Side-chain preferences of a minibinder against ParE

The site on ParE, a bacterial plasmid stabilization system protein, poses a problem of mixed chemistry. Its helices set nonpolar side chains among charged ones, while the adjoining strand residues present polar backbone groups. A binder must compensate for the water it displaces from each polar group it covers. All structures and binding outcomes described here come from computation, and none has been measured.

Target sequence: MPVAQKDMLEIVRYISKTLNNSDAADRLATELIVAAESVLPFPYASPVYTSVRPLKHEYRKQFVQNYIMFYWVDEKKKRVTIARVVYAKSDYKQLLE

Starting minibinder, 63 residues: NNDPEIDLGDTSGKSPRQQELERSVHYFFYYADALAKDPDPEDRKMYRRNAKRHFKRILELAQ

Predicted complex (target, then binder):
Amino acid sequence: MPVAQKDMLEIVRYISKTLNNSDAADRLATELIVAAESVLPFPYASPVYTSVRPLKHEYRKQFVQNYIMFYWVDEKKKRVTIARVVYAKSDYKQLLE
Amino acid sequence: NNDPEIDLGDTSGKSPRQQELERSVHYFFYYADALAKDPDPEDRKMYRRNAKRHFKRILELAQ
């Protein structure tokens, strides 16, 4: 399973099961859908994530509530790839490739 | 419903419930990614609907 999908599953399980708040999980999913929609007209609008460590892609980050959606633009295929969704206060810098 | 067929890969040790959960997560991201790249408003309407449908399934299965 791609890493972004594992990220989302972990977040949903945490909110719905650990915090017992499935309404909050539903709101997060709705905002992630809106965030994904917002990339199409301006794929380069979100800031480039700067890393000391070399990365495979030029990642851009967009905040969604207390989470960060990392994506990169595949100009060859004219598509956007959602690479990770991570809690903004986590040690996410080590999760990017 | 027009969900594309997927191969979940190695399902050894995974229950049917876990497999369905992984499938629903895959489809949620499939439609969210499609929203990031397809400008056609009828397609986007369908993608939003299906992304929400699969997310509701994720919520049911995660409980």

Each trial makes one or more swaps in the current lead, initially the starting design, and is judged against it.

1. Swapping Arg48 to Lys in binder helix 2 is expected to hurt. The positive charge stays while a guanidinium group becomes an amine, but neither design can be placed reliably on ParE, so contacts offer no explanation.

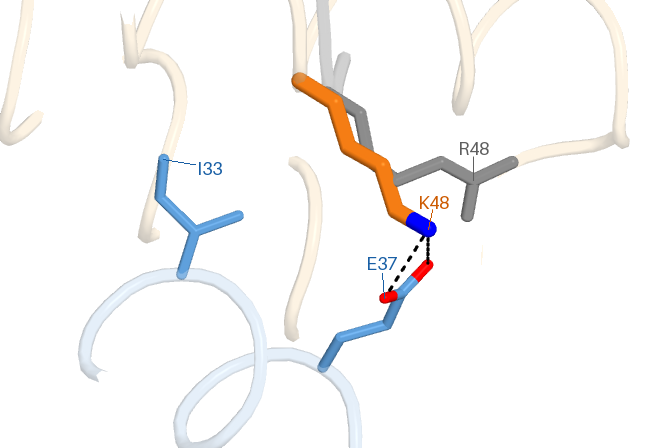
Arg48 to Lys near target Ile33 and Glu37, with the old side chain gray, the new one orange and target residues blue. Only one of the repeated predictions is pictured each time, with dashes for its possible hydrogen bonds; the text counts only contacts that most of the models share.

2. With His26 to Phe, Phe29 to Val and Leu35 to Tyr, all in helix 1, computed binding goes down. The swaps redistribute aromatic bulk along the helix, but the binding geometry remains uncertain and none can be blamed individually.

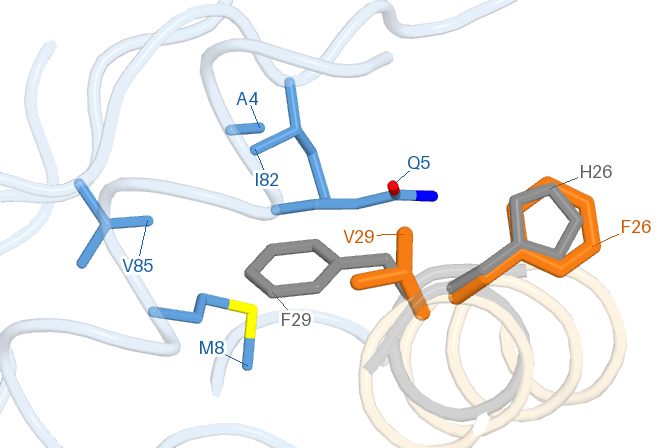
Phe29 to Val and His26 to Phe, with target Ala4, Gln5, Met8, Ile82 and Val85.

3. Leu35 to His, alone in helix 1, is predicted to bind worse. Losing nonpolar surface to a polar ring may be the cost, although there is no dependable model of the complex to confirm this.

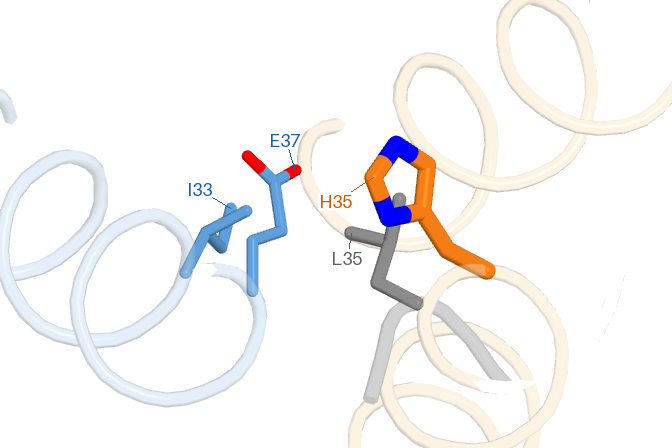
Leu35 to His, with target Ile33 and Glu37.

4. Leu21 to Phe in helix 1, with Arg44 to Thr and Leu59 to Val in helix 2, makes the design less likely to bind, by the model. Its placement is again unresolved, leaving the cause unknown. The starting design remains the current lead.

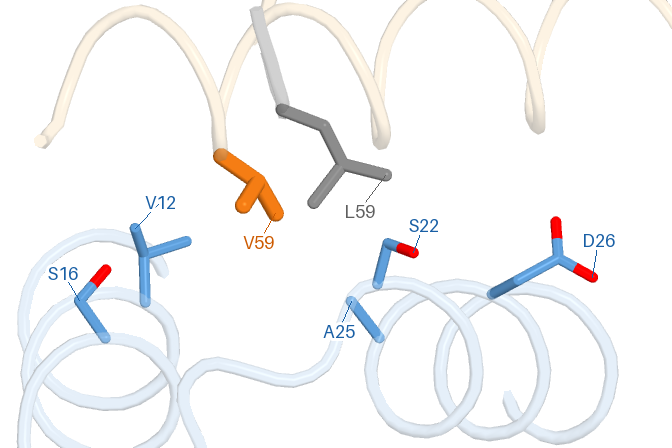
Leu59 to Val, with target Val12, Ser16, Ser22, Ala25 and Asp26.

5. Lys37 to Thr, at the end of helix 1, is predicted to bind far better and gives the new lead. The binder now takes a definite position, with Thr37 resting against target Arg79 and hydrogen bonding to the backbone of target Val80. A short hydroxyl side chain plausibly suits this strand, whereas lysine would bring positive charge toward target Lys78 and Arg79.

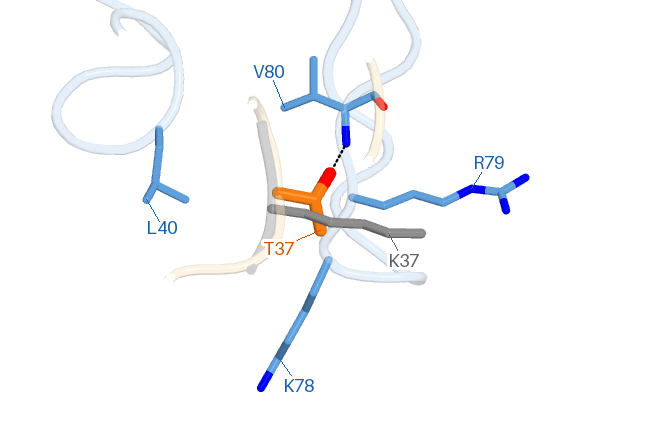
Lys37 to Thr, with target Leu40, Lys78, Arg79 and Val80.

6. Combining Val25 to Ile and Leu35 to His in helix 1 with Phe55 to Ile in helix 2 sends computed binding sharply down. In the current lead, Val25 touches target Met8, Leu35 meets target Glu37, and Phe55 covers target Leu28, Ala29 and Leu32. The variant has no trustworthy placement. Losing the broad aromatic ring may contribute, as may His35, which was already unfavorable alone.

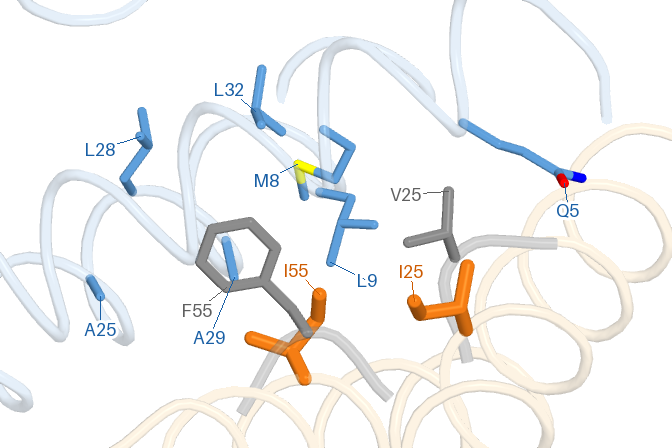
Phe55 to Ile and Val25 to Ile, with target Gln5, Met8, Leu9, Ala25, Leu28, Ala29 and Leu32.

7. Ala32 to Leu in helix 1, with Arg48 to Lys and Ala62 to Leu in helix 2, is expected to help, and all three are carried forward. Where Ala32 only grazes target Ala36 and Ile82, leucine packs against both and reaches target Leu32 and Ile33. Leu62 turns glancing contact with target Val12 and Ser16 into packing against Val12 and Arg13. Lys48 preserves arginine's contact with target Ile33 and its salt bridge to Glu37. Elsewhere, binder Phe28 gains target Ala29 and Ile33, while binder Lys52 loses a salt bridge to target Asp26. Fuller nonpolar packing is a reasonable explanation, but no single swap can be credited.

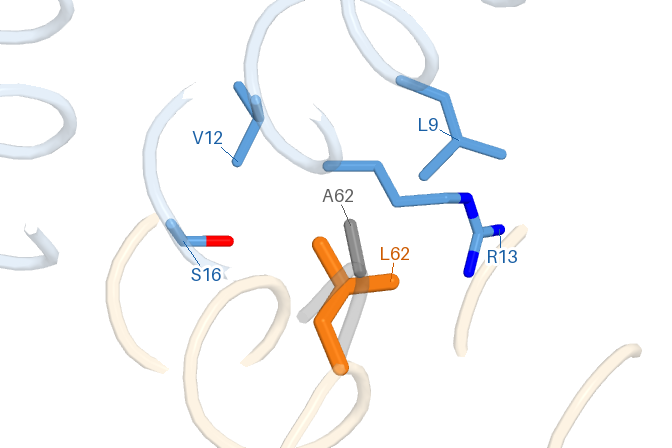
Ala62 to Leu, with target Leu9, Val12, Arg13 and Ser16.

8. Arg44 to Glu in helix 2 leaves the design far less likely to bind, by the model. Arginine donates a hydrogen bond to the backbone of target Glu37. Glutamate cannot, and it brings a negative charge close to that acidic residue, so repulsion probably compounds the loss.

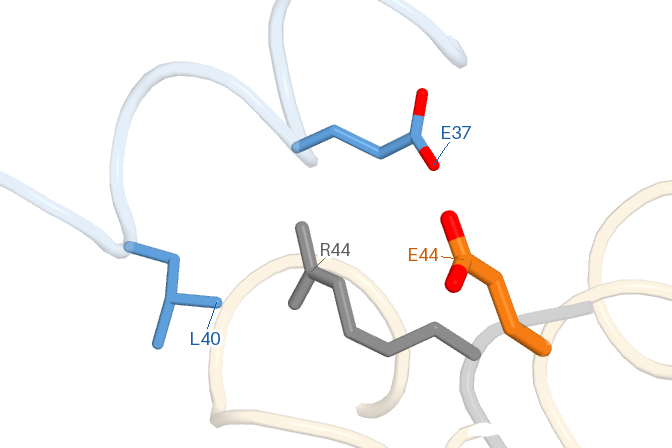
Arg44 to Glu, with target Glu37 and Leu40.

9. Swapping Phe28 to Lys in helix 1 is expected to hurt greatly. The ring lies against target Met8, Ala29 and Ile33, and without it the model finds no convincing arrangement. These nonpolar residues presumably offer nothing to offset the burial of a charged amine.

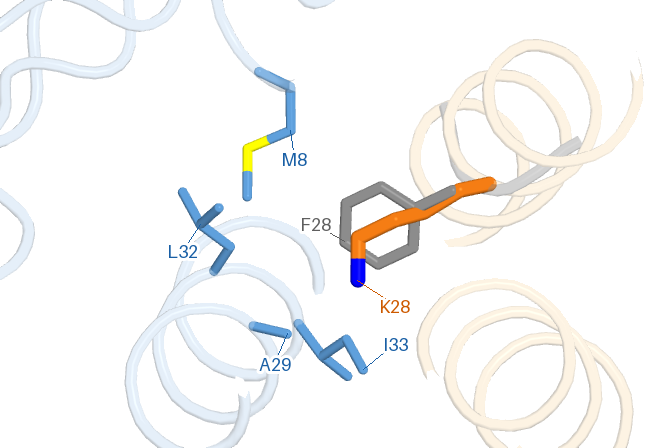
Phe28 to Lys, laid onto the earlier design's pose, with target Met8, Ala29, Leu32 and Ile33.

10. On changing binder Leu32 to Glu in helix 1, computed binding falls steeply. Leucine sits among target Leu32, Ile33, Ala36 and Ile82, whereas the glutamate variant cannot be positioned with confidence. Stripping water from a carboxylate in such oily surroundings is the likely penalty.

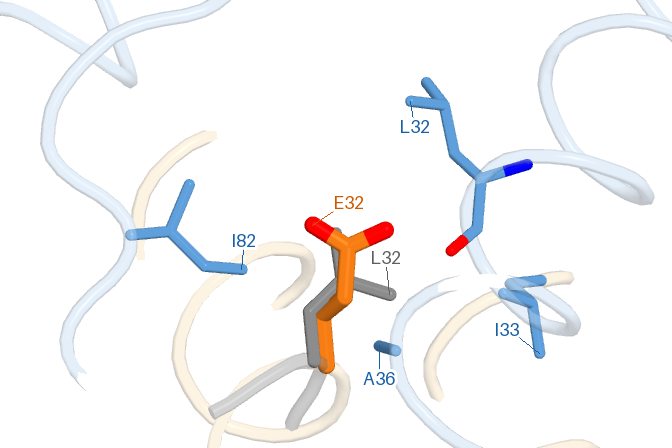
Binder Leu32 to Glu, with target Leu32, Ile33, Ala36 and Ile82.

11. A variant with Leu32 to Ile in helix 1, and Ala51 to Val and Phe55 to Met in helix 2, is predicted to bind worse. Ile32 keeps target Leu32 and Ile82 but loses Ile33 and Ala36. Val51 meets target Ile33, as alanine does. Met55 retains target Ala25 and Ala29 but gives up Met8, Val12 and Asp26. Thinner packing seems to outweigh a new salt bridge between binder Arg44 and target Glu37, though the swaps are not separated.

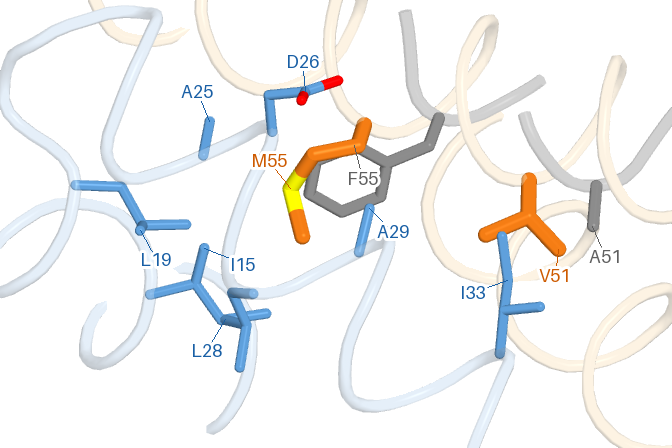
Phe55 to Met and Ala51 to Val, with target residues including Ala25, Asp26, Ala29 and Ile33.

12. Thr37 to Ser in helix 1 leaves computed binding about the same, and threonine is retained. Serine keeps both the contact with target Arg79 and the hydrogen bond to the Val80 backbone, suggesting that threonine's methyl group matters little.

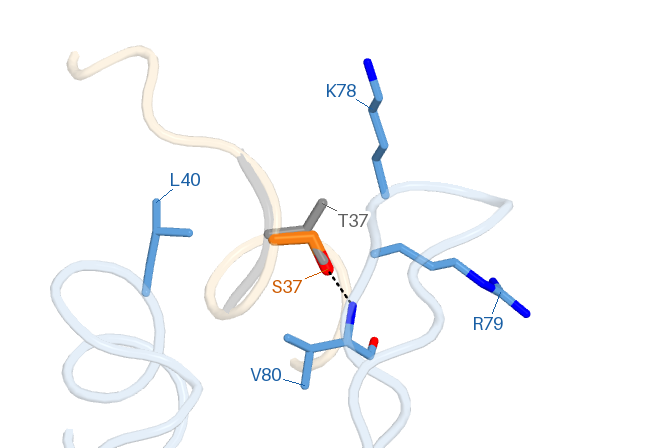
Thr37 to Ser, with target Leu40, Lys78, Arg79 and Val80.

13. Leu21 to Ile and Leu32 to Lys in helix 1, with Leu59 to Ala in helix 2, give a design predicted to bind far worse. In the current lead, Leu21 contacts target Leu9, and Leu59 only brushes the target around Val12 and Ala25. The variant has no well-defined complex. Charge at the nonpolar contact of binder position 32 is the natural suspect, given the glutamate result, but the other swaps may contribute.

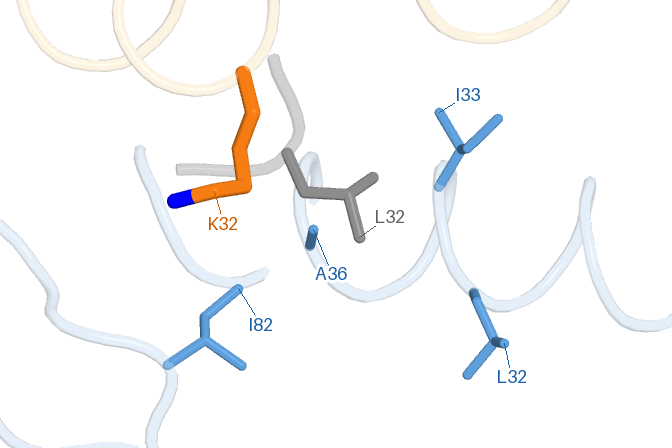
Binder Leu32 to Lys, with target Leu32, Ile33, Ala36 and Ile82.

14. With Phe29 to Met in helix 1, computed binding goes up, and the variant becomes the current lead. Methionine keeps target Ala4, Gln5, Met8 and Ile82 while giving up Val85. Binder His26 gains packing against target Gln5, and binder Ile58 against target Val12, although binder Phe55 loses target Met8. The flexible side chain may let the helices settle more comfortably than the rigid ring allows.

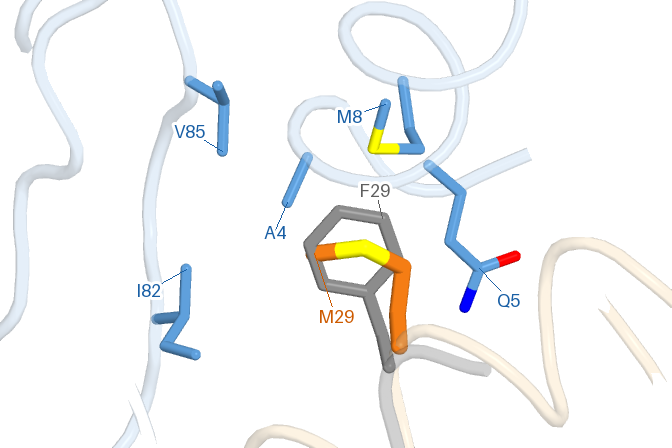
Phe29 to Met, with target Ala4, Gln5, Met8, Ile82 and Val85.

15. Leu62 to Ile in helix 2 is expected to make little difference and is not adopted. Both isomers contact target Val12 and Arg13. Isoleucine adds packing against target Leu9 and Lys17 but loses the hydrogen bond from the binder backbone to Lys17, changes that may cancel.

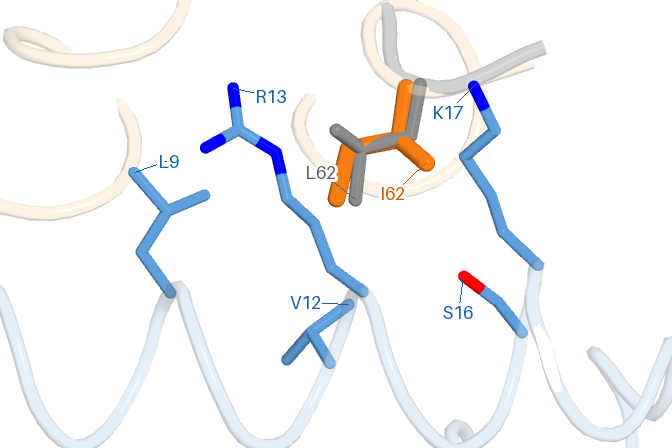
Leu62 to Ile, with target Leu9, Val12, Arg13, Ser16 and Lys17.

16. After His26 to Gln in helix 1, Pro39 to Lys in the loop and Lys52 to Gln in helix 2, the design is about as likely to bind, by the model, and the current lead stands. Gln26 still touches target Gln5, without histidine's hydrogen bond. Lys39 takes over proline's contact with target Leu40, and Gln52 makes fainter contact with target Ile33. These positions appear tolerant, although opposing effects could be hidden.

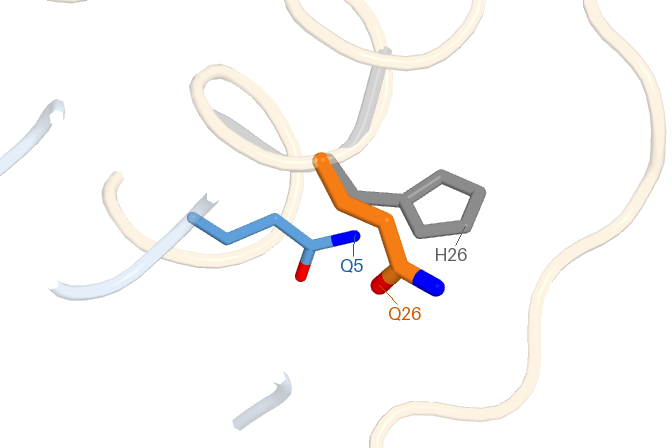
His26 to Gln, with target Gln5.

The best design overall comes from trial 14 and carries Phe29 to Met, Ala32 to Leu, Lys37 to Thr, Arg48 to Lys and Ala62 to Leu. It is predicted to bind far better than the start, with a confidently modelled interface.

Final sequence: NNDPEIDLGDTSGKSPRQQELERSVHYFMYYLDALATDPDPEDRKMYKRNAKRHFKRILELLQ

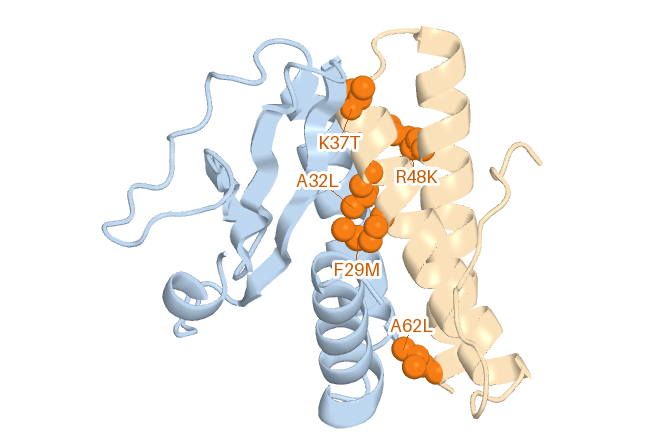
The final complex, with ParE pale blue, the binder pale orange and side chains that differ from the start as orange spheres.

Against ParE, the predictions favor a nonpolar center flanked by polar anchors. The center uses binder Phe28 against target Met8, Ala29 and Ile33, Leu32 between the target's helix and Ile82, and methionine in preference to phenylalanine at binder position 29. Binder Phe55 and Leu62 extend this surface toward target Val12, although their support comes from combined swaps, and isoleucine serves equally at 62.

At the margins, the model prefers a small hydroxyl residue, threonine or serine, at binder position 37 to meet the backbone of target Val80. Binder Arg44 and Lys48 place positive charge beside target Glu37, while binder positions 26, 39 and 52 appear more permissive. The predictions argue against charge at binder positions 28 and 32, histidine at 35, lysine at 37 and an acidic side chain at 44.